Redesigning a nanobody against a mostly greasy helical face on an archaeal RNA-processing enzyme

The target is a tRNA intron endonuclease catalytic domain-containing protein from Acidilobus, a member of the enzyme family that cuts introns out of precursor tRNAs. The site poses a mixed chemical problem. Its centre is greasy, built from aromatic and aliphatic side chains on helices, and it wants to be covered by something equally water-shy. Around that centre lie acidic and basic side chains, a glycine-containing loop and exposed backbone, all of which prefer polar or charged partners. A binder has to satisfy both without putting the wrong chemistry in the wrong place.

The binder is a nanobody, a single antibody domain that makes contact mainly through three loops, CDR1, CDR2 and CDR3. Every structure and every ranking described here is a computed estimate, not a measurement, and only experiments could confirm the binding.

Target sequence: MPESPSDPYEEAYSLIKEKGDWLGALNALEKRQADFVLFLVYYDLKRRGKRVRLGPRPRTLLLEDRPGKIAEVLVLSEGTIVRPLEIAEWSRLAVSDSHDPVVAVVDESGGVTYYEARTVKELT
Starting nanobody sequence: QVQLQESGGGLVQPGGSLRLSCAASGSPIKGYIMGWYRQPPGKQREWVATITPDGDTNYADSVKGRFAISRDNAKNTVYLQMNDLKPEDTAVYYCNAIRFRRSSWGQGTQVTVSS

Predicted starting complex, target first:
């Protein structure tokens, strides 16, 4: 038997993949106090065939697009207010862990847009 | 918040058809995951069909091939076309809308399939 209780995002994903039960997925996430917005990005990446797991920092996911190429995805909702220094600090920490920093923005329709968030070393 | 009102239920003979409508107000449905659920007499509410904002649909095995869910975002309405109805389809049918962490239910519409 899989270890379903230890990963609420995989549990929710399986309910949709196997049954199309979005309400069941929402309820499972709420029962585990998991983040539905984080799940929307998790789902978007998983359905694209990506390897995805929970990230080391709050509201983050790890995406392995190619072997040894790990992106750290910081998930934000459209309309969320963040301080610019929070993004800069997170990006530095992700880079220090050898993760490519990516910001995912979830709009009000559930659409996800991805942005590279690496510091630009030189402007010309 | 979105408010939902179902309509189109009634008494129908086995093999017949009905189209349920779920009219939404208070918010556009274009960003919502919309679904139909039903509660047969004396049983728990069960999932019937779901349609995502981009139009992807899923159905319970018991209705697959007989029921079709659709959405018309311009009319802010979701439909359930029910064909080849059977006595076991008798239930109160509920519309459900999910966005982010919230879900909303309609009041339900009775469908009775009987000779």
């Amino acid at each position: 038997m899989p270890e379903s209780p230890s990963d609420p995002y995989e549990e929710a994903y399986s309910l949709i993949k196997e049954k199309g039960d979005w309400l069941g997925a929402l309820n499972a996430l709420e029962k585990r106090q998991a983040d539905f917005v984080l799940f929307l990005v998790y789902y978007d990446l998983k359905r694209r065939g990506k390897r995805v797991r929970l990230g080391p920092r709050p509201r983050t996911l790890l995406l392995e697009d190619r072997p040894g190429k790990i992106a750290e995805v910081l998930v934000l909702s459209e309309g969320t207010i963040v301080r610019p220094l929070e993004i800069a600090e997170w990006s530095r920490l992700a880079v220090s862990d050898s993760h490519d920093p990516v910001v995912a923005v979830v709009d009000e329709s559930g659409g996800v847009t991805y942005y590279e968030a690496r510091t630009v070393k030189e402007l010309t | 918040q979105v408010q939902l009102q179902e309509s189109g239920g009634g008494l129908v003979q086995p093999g017949g058809s009905l189209r349920l409508s779920c009219a939404a107000s208070g918010s556009p449905i274009k960003g919502y995951i919309m679904g139909w659920y039903r509660q047969p007499p004396g049983k728990q509410r069960e999932w019937v069909a779901t349609i995502t904002p981009d139009g992807d649909t899923n159905y319970a095995d018991s209705v697959k091939g007989r029921f079709a869910i659709s959405r018309d975002n311009a009319k802010n309405t979701v439909y359930l076309q029910m064909n080849d109805l059977k006595p076991e389809d008798t239930a109160v049918y509920y519309c459900n809308a999910i966005r982010f962490r919230r879900s909303s239910w309609g009041q339900g519409t009775q469908v009775t399939v009987s000779s």

Residues are counted sequentially along each chain, so nanobody numbers may differ from those in standard antibody schemes. On the target, the greasy centre comprises Trp22, Leu23, Leu26, Phe36, Val37 and Leu40. Glu78, Asp107, Glu108 and Ser109 supply polar and acidic character, and Gly20 and Asp21 sit in a loop. The starting nanobody is the first baseline, and the model cannot place it on the target with any confidence, so its contacts are unknown.

The first mutant carries Thr50→Met in CDR2 with Asn96→Ile and Phe100→Met in CDR3, and it ranks lower than the baseline. All three mutations add or keep greasy character. Neither the mutant nor the baseline has a trustworthy pose, so no contact explains the drop, and the three mutations cannot be separated. The baseline stays.

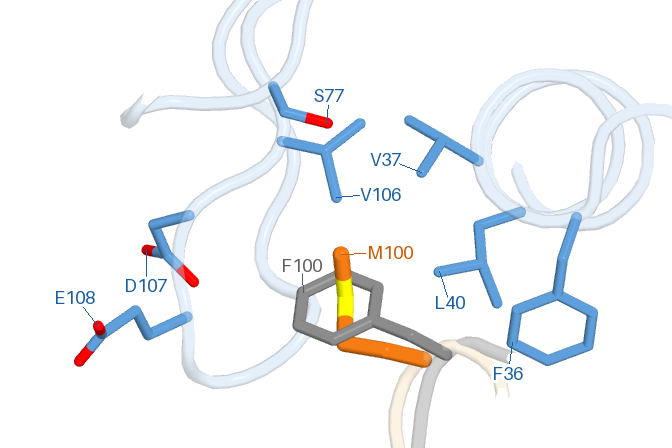
Close-up of binder mutation Phe100→Met, with the old side chain in gray, the new one in orange and target residues in blue, including Phe36, Val37, Leu40 and Glu108. In every panel, a dashed line is a polar contact in that particular model; some don't hold up in repeat predictions, and the text doesn't count them.

The next mutant combines Gly31→Met in CDR1 with Arg99→Trp, Phe100→Leu and Arg101→Gly in CDR3. By the model, it is less likely to bind. Two positive charges disappear and two bulky side chains arrive, but again there is no reliable placement before or after. The contacts cannot say which change hurts, and the starting nanobody remains the baseline.

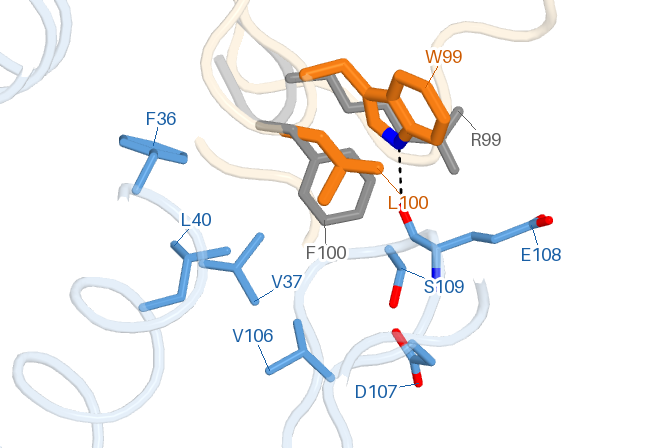
Close-up of binder mutations Phe100→Leu and Arg99→Trp, with target residues including Phe36, Val37, Glu108 and Ser109.

Phe100→Tyr, a single mutation in CDR3, leaves the predicted ranking essentially where it was. It keeps the aromatic ring and adds a hydroxyl group, a modest change in polarity. With no dependable pose on either side, whether that hydroxyl finds a partner stays open. The mutation is not carried forward.

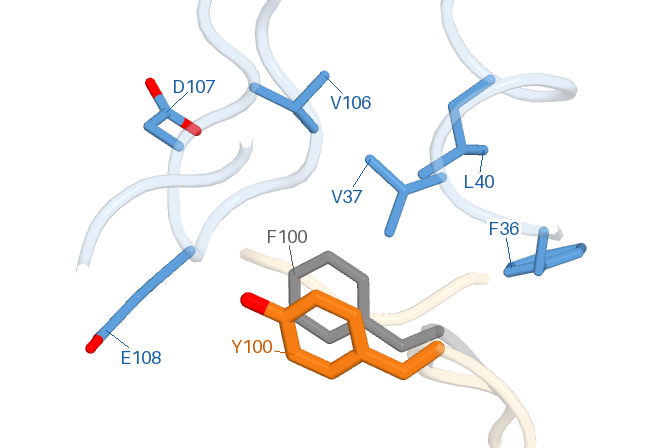
Close-up of binder mutation Phe100→Tyr, with target residues including Phe36, Val37, Leu40 and Glu108.

Phe100→Leu is now tested alone, and the model sees no real difference from the baseline. Here the new side chain can be placed: Leu100 makes light contact with the target's Leu26, Phe36 and Val37. Greasy against greasy is a sensible match, but such slight contact probably offers little to gain. The baseline is unchanged.

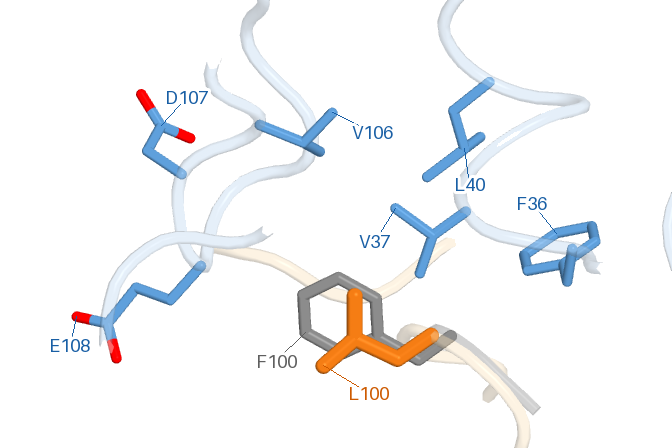
Close-up of binder mutation Phe100→Leu, with target residues including Phe36, Val37, Leu40 and Glu108.

Asn58→Gln moves the test to CDR2, and this mutant also ranks level with the baseline. In its modelled pose, the Gln58 side chain hydrogen-bonds to the backbone of the target's Ile16 and rests against Gly20. The chemistry is reasonable, since an amide suits exposed backbone, yet one good polar contact apparently isn't enough in this context. Asn58 stays for now.

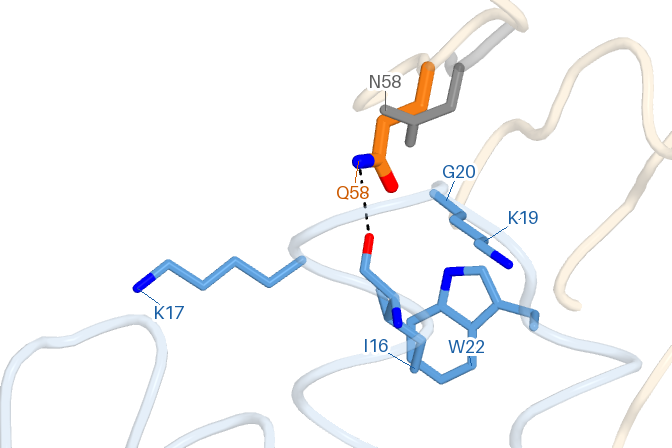
Close-up of binder mutation Asn58→Gln, with target residues including Ile16, Lys19, Gly20 and Trp22.

The following mutant joins Gly31→Thr in CDR1, Thr57→Ile in CDR2, and Ile98→Leu and Phe100→Tyr in CDR3. The modelled interaction gets stronger, and all four mutations enter the new baseline. Thr31 now lies against the target's Ser109, Leu98 covers Trp22, and Tyr100 sits on Val37 while hydrogen-bonding to Ser77. Ile57 makes no steady contact. Polar groups meeting polar ones and greasy groups meeting greasy ones probably help, but the credit belongs to the set. Phe100→Tyr alone had made no difference in the starting nanobody.

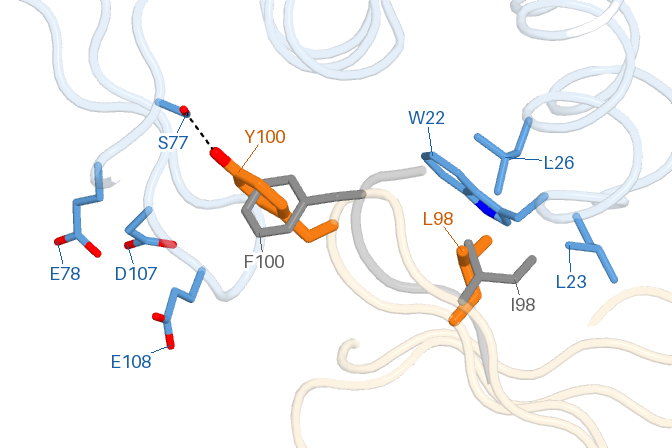
Close-up of binder mutations Phe100→Tyr and Ile98→Leu, with target residues including Trp22, Leu23, Ser77 and Glu108.

Asn96→Asp, near the start of CDR3, is predicted to diminish binding. In the baseline, Asn96 only grazes the target's Leu23; with Asp96 the model loses its confident placement altogether. A negative charge is probably poor company for a leucine, and here the mutation acts alone, so the loss is its own. Asn96 is retained.

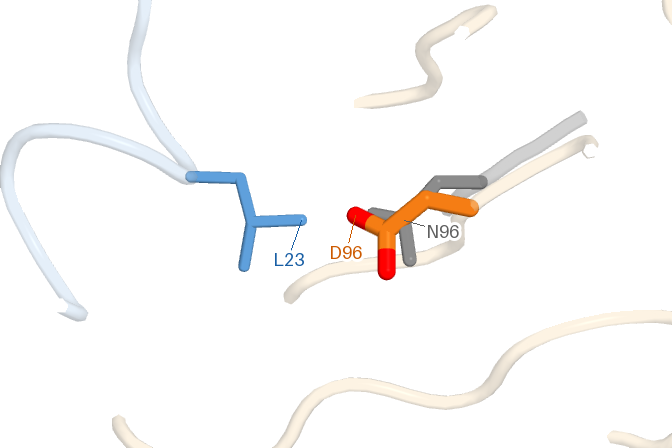
Close-up of binder mutation Asn96→Asp, with the target's Leu23 drawn.

Thr31→Asn, Asn96→Arg and Tyr100→Ala come together in the next mutant, which ranks far lower than the baseline. Before the change, Thr31 touches the target's Ser109, Asn96 grazes Leu23, and Tyr100 covers Val37 and bonds to Ser77. Afterwards no pose is reliable. Alanine has neither the ring nor the hydroxyl of tyrosine, which may account for part of the damage, though the mutant cannot show how much. The baseline holds.

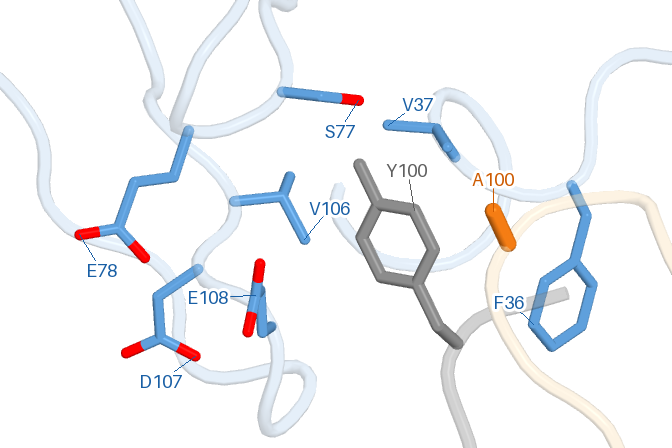
Close-up of binder mutation Tyr100→Ala, with target residues including Val37, Ser77, Glu78 and Glu108.

Another mutant pairs Ile33→Val in CDR1 with Arg99→Leu and Ser103→Lys in CDR3, and it is expected to hurt binding. In the baseline, Ile33 lies on the target's Trp22, Arg99 sits beside Glu108 and Ser109, and Ser103 lightly meets Leu23. None of these contacts can be trusted after the change. Replacing Arg99 with leucine removes a positive charge next to an acidic residue, a plausible contributor, but the three effects remain tangled. Nothing is carried forward.

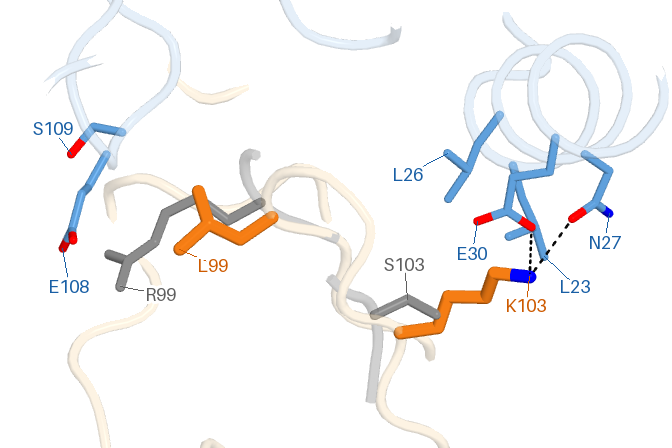
Close-up of binder mutations Ser103→Lys and Arg99→Leu, with target residues including Leu23, Glu30, Glu108 and Ser109.

With Thr52→Pro in CDR2 and Asn96→Tyr and Tyr100→Val in CDR3, the modelled interaction gets weaker. The baseline's Thr52 rests on the target's Trp22, and its Tyr100 combines a greasy contact with Val37 and a hydrogen bond to Ser77. Valine is greasy too, but it cannot make that side-chain hydrogen bond, which may be part of the cost. The pose is lost, no single mutation can be blamed, and the baseline is kept.

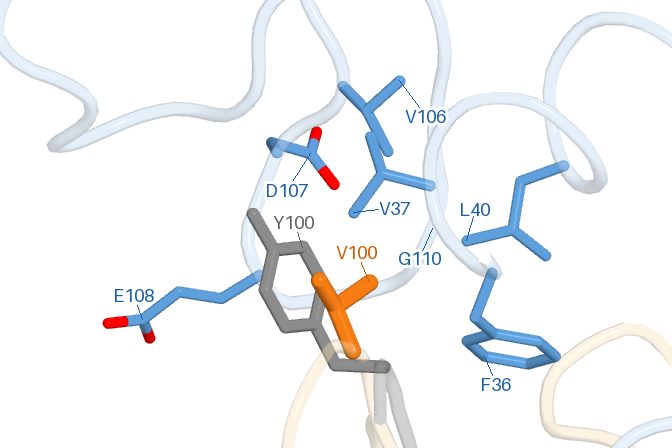
Close-up of binder mutation Tyr100→Val, with target residues including Phe36, Val37, Leu40 and Glu108.

Thr31→Ala, Thr52→Gln, Leu98→Val and Arg99→Leu touch all three loops at once, and this mutant is much less likely to bind, by the model. Four side chains with known partners are replaced: Thr31 at the target's Ser109, Thr52 and Leu98 at Trp22, and Arg99 at Glu108 and Ser109. No confident placement survives. The lost charge at position 99 and the shorter side chain at 98 are both reasonable suspects, but the shares are unknown. The baseline stands.

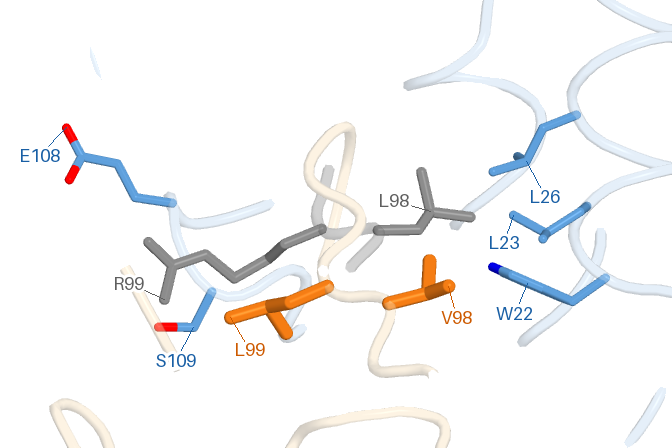
Close-up of binder mutations Leu98→Val and Arg99→Leu, with target residues including Trp22, Leu23, Leu26 and Glu108.

Asp56→Thr in CDR2 is combined with Arg101→Ser and Arg102→Asp in CDR3, and the predicted boost to binding is large. These three mutations join the baseline. Oddly, none of the new side chains makes a steady contact with the target. What goes is Arg101, which had lightly touched the greasy Leu26, Phe36 and Val37 as well as Glu30; removing a charge from that largely greasy area may help its neighbours settle. Thr31 now reaches Glu108, Pro53 meets Ser109, and Leu98 extends to Leu23. Arg99 loses Ser109, and Tyr100 gives up its bond to Ser77. The contacts explain the gain only in part, and the three mutations share the credit.

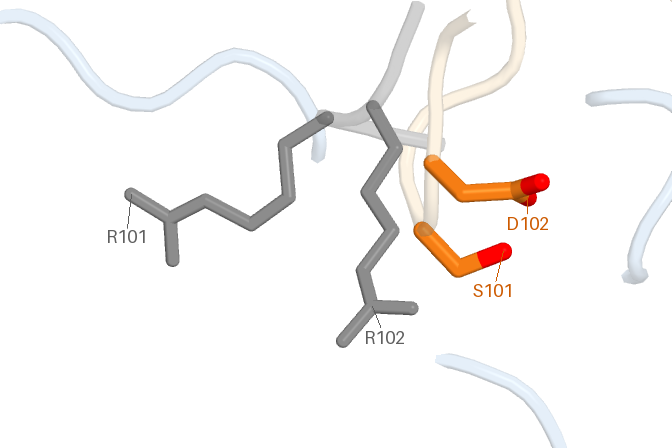
Close-up of binder mutations Arg101→Ser and Arg102→Asp, with the old binder laid onto the new pose and no target residue close enough to be drawn.

Tyr100→His leaves the computed ranking about even with the new baseline. Tyr100 now covers the target's Phe36, Val37 and Leu40 and also touches Ser77, Val106 and Glu108. His100 keeps the first three and hydrogen-bonds to the backbone of Asp107, while Asp54 elsewhere in the nanobody gains a salt bridge with Arg47. An aromatic ring with a polar edge seems to serve here in either form, with gains and losses roughly balancing. Tyr100 is kept.

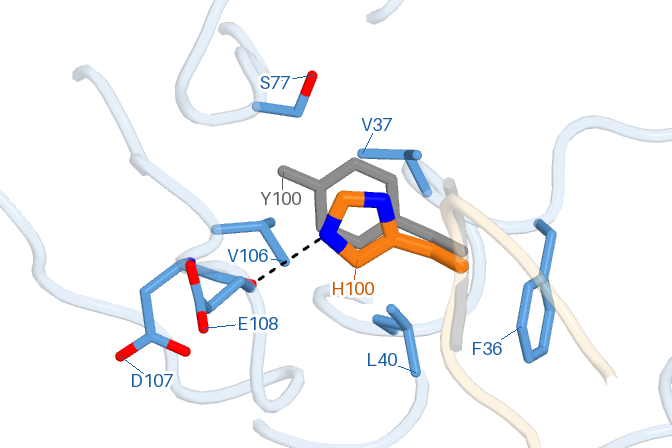
Close-up of binder mutation Tyr100→His, with target residues including Phe36, Val37, Leu40 and Asp107.

Leu98→Tyr, alone, is predicted to diminish binding severely. Leu98 sits among the target's Trp22, Leu23, Leu26 and Phe36, the heart of the greasy surface. Tyrosine is larger and brings a polar hydroxyl, probably a poor fit for this spot, and the confident pose disappears. Leu98 stays in the baseline.

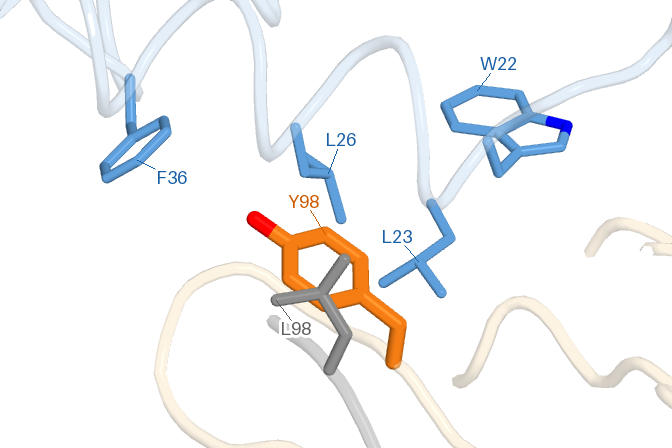
Close-up of binder mutation Leu98→Tyr, with target residues Trp22, Leu23, Leu26 and Phe36.

Thr31→Arg and Ile33→Thr in CDR1 join Tyr100→Leu in CDR3, and the mutant ranks far below the baseline. On paper there are gains: Arg31 forms a salt bridge with the target's Glu78, and Ser101 hydrogen-bonds to Glu108. But Leu100 keeps only Val37 and Glu108 of Tyr100's side-chain partners, Leu98 loses Leu26, and Asp102 comes near Glu108, where like charges repel. The shrunken greasy contact probably outweighs the new polar ones, although the combination prevents a firm assignment. The baseline does not move.

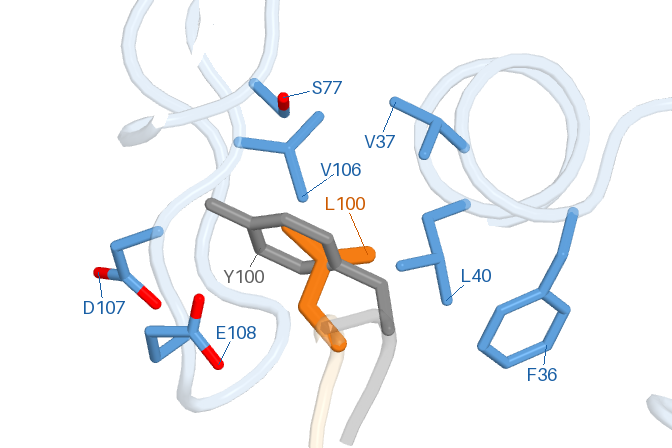
Close-up of binder mutation Tyr100→Leu, with target residues including Phe36, Val37, Leu40 and Glu108.

Asn58→Gln returns, this time with Leu98→Ile and Tyr100→Leu, and the set is expected to hurt. Gln58 again bonds to the backbone of the target's Ile16, and Ile98 touches the same four greasy residues as Leu98 did. Leu100, however, once more loses Phe36, Leu40, Ser77 and Val106, and Thr52 comes away from Trp22. The smaller, non-aromatic side chain at position 100 is the likeliest weakness, but that is an inference from a group. All three mutations are set aside.

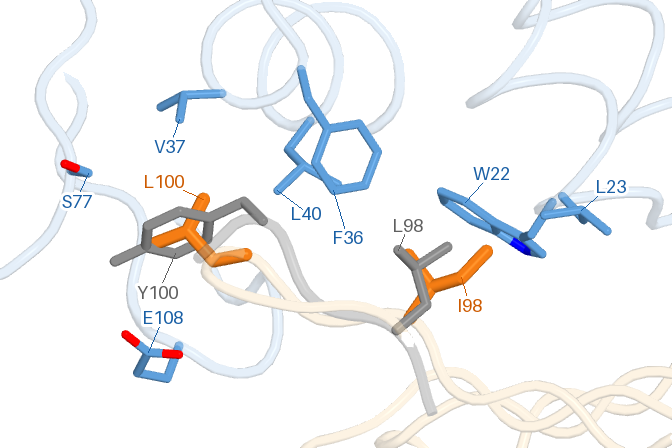
Close-up of binder mutations Tyr100→Leu and Leu98→Ile, with target residues including Trp22, Phe36, Leu40 and Glu108.

Thr31→Phe is a lone mutation in CDR1, and it makes the modelled interaction much weaker. Thr31 touches both Glu108 and Ser109 of the target; Phe31 holds only Glu108. A large, greasy ring is probably unwelcome beside these polar residues. The disturbance spreads, too: Leu98 loses Leu23 and Leu26, and Tyr100 loses Phe36, even as it gains a hydrogen bond to the backbone of Asp107. Thr31 remains.

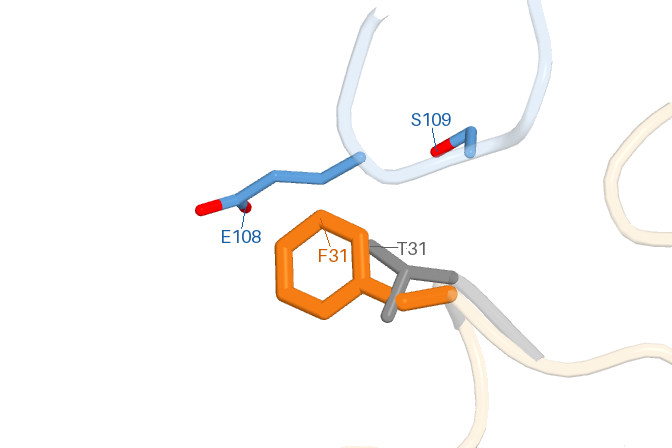
Close-up of binder mutation Thr31→Phe, with target residues Glu108 and Ser109.

Asn58→Gln, now alone on the current baseline, ranks higher and is carried forward. Asn58 already lies against the target's Gly20; Gln58 keeps that contact and adds a side-chain hydrogen bond to the backbone of Ile16, probably because its longer side chain extends the amide's reach. Asp54 also gains a salt bridge with Arg47, and Arg99 settles against Glu108. The same mutation made no difference in the starting nanobody, which suggests that its value depends on the rest of the interface.

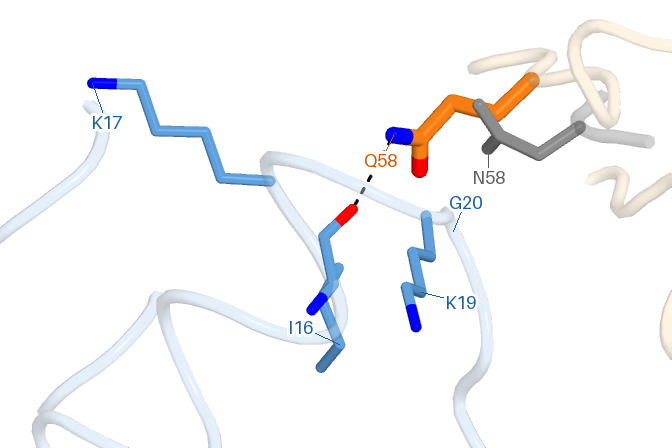
Close-up of binder mutation Asn58→Gln, with target residues Ile16, Lys17, Lys19 and Gly20.

Ile29→Val and Thr31→Leu in CDR1 are made with Tyr100→Gly in CDR3, and binding is predicted to suffer badly. Ile29 has no steady contact to lose, but Thr31 gives up Glu108 and Ser109. Tyr100 gives up its broad greasy contact and a hydrogen bond to the backbone of Glu78. Glycine has no side chain to replace any of that, a likely major cost, though the other mutations may add to it. The model finds no confident pose, and the baseline is unchanged.

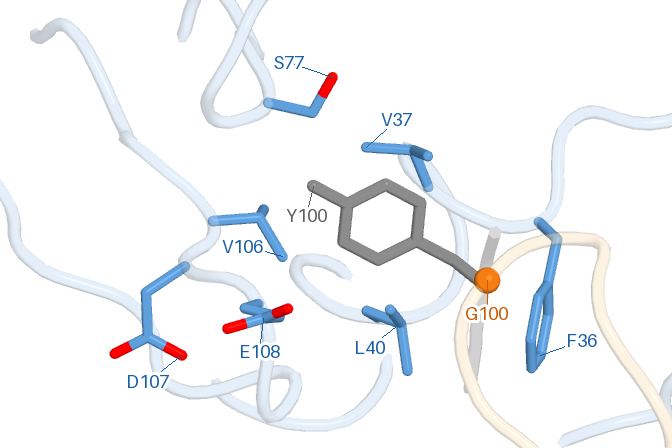
Close-up of binder mutation Tyr100→Gly, with the mutant laid onto the earlier design's pose and target residues including Phe36, Val37, Ser77 and Glu108.

The best design overall is therefore the baseline that took up Asn58→Gln. It is predicted to bind far better than the starting nanobody, and its modelled interface is confident.

Final nanobody sequence: QVQLQESGGGLVQPGGSLRLSCAASGSPIKTYIMGWYRQPPGKQREWVATITPDGTIQYADSVKGRFAISRDNAKNTVYLQMNDLKPEDTAVYYCNALRYSDSSWGQGTQVTVSS

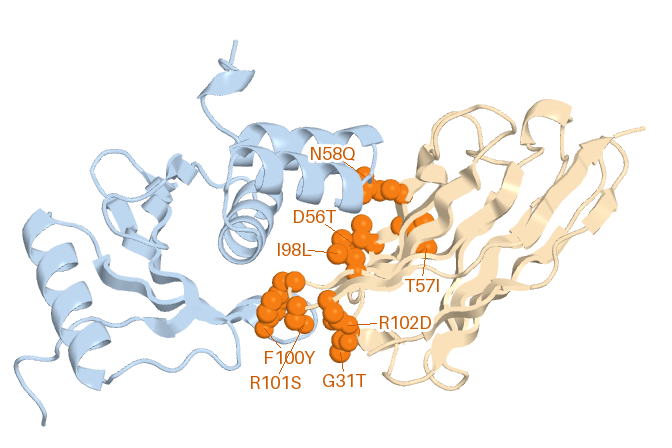
The whole final complex, with the target in pale blue, the binder in pale orange and the side chains that differ from the start shown as orange spheres.

What the predictions favor is a greasy core with a polar rim. At the core, position 98 of the binder needs a medium-sized aliphatic side chain against the target's Trp22, Leu23 and Leu26. Leucine is the best supported; tyrosine alone is badly penalized, while isoleucine and valine appear only in losing groups. Position 100 favors an aromatic ring with a polar group, as tyrosine covers Phe36, Val37 and Leu40 and also bonds to the backbone of Glu78. Histidine is about as good. Leucine, valine, alanine and glycine all sit in weaker mutants once the interface has formed, though never alone. Ile33 and Thr52 add contact with Trp22, and changes there are likewise untested in isolation.

At the rim, position 31 wants a small polar side chain near Glu108 and Ser109: threonine serves, and phenylalanine clearly does not. Arg99 suits acidic Glu108, with which it forms a salt bridge in the final model, and every group that replaces it ranks lower. Gln58 reaches the backbone of Ile16, Asp54 pairs with Arg47, and Thr50 and Trp47 both hydrogen-bond to the backbone of Gly20. Tyr37 bonds to Asp21 while touching Leu23.

The things to avoid are a negative charge at position 96, beside Leu23, and bulky greasy groups at position 31. Arginines at 101 and 102 also look unhelpful, but they were removed together with Asp56, so that lesson is tentative. A good contact is also worth more once its neighbours are in place, as Gln58 shows, so a mutation that does nothing early can merit a second look on a better-formed interface.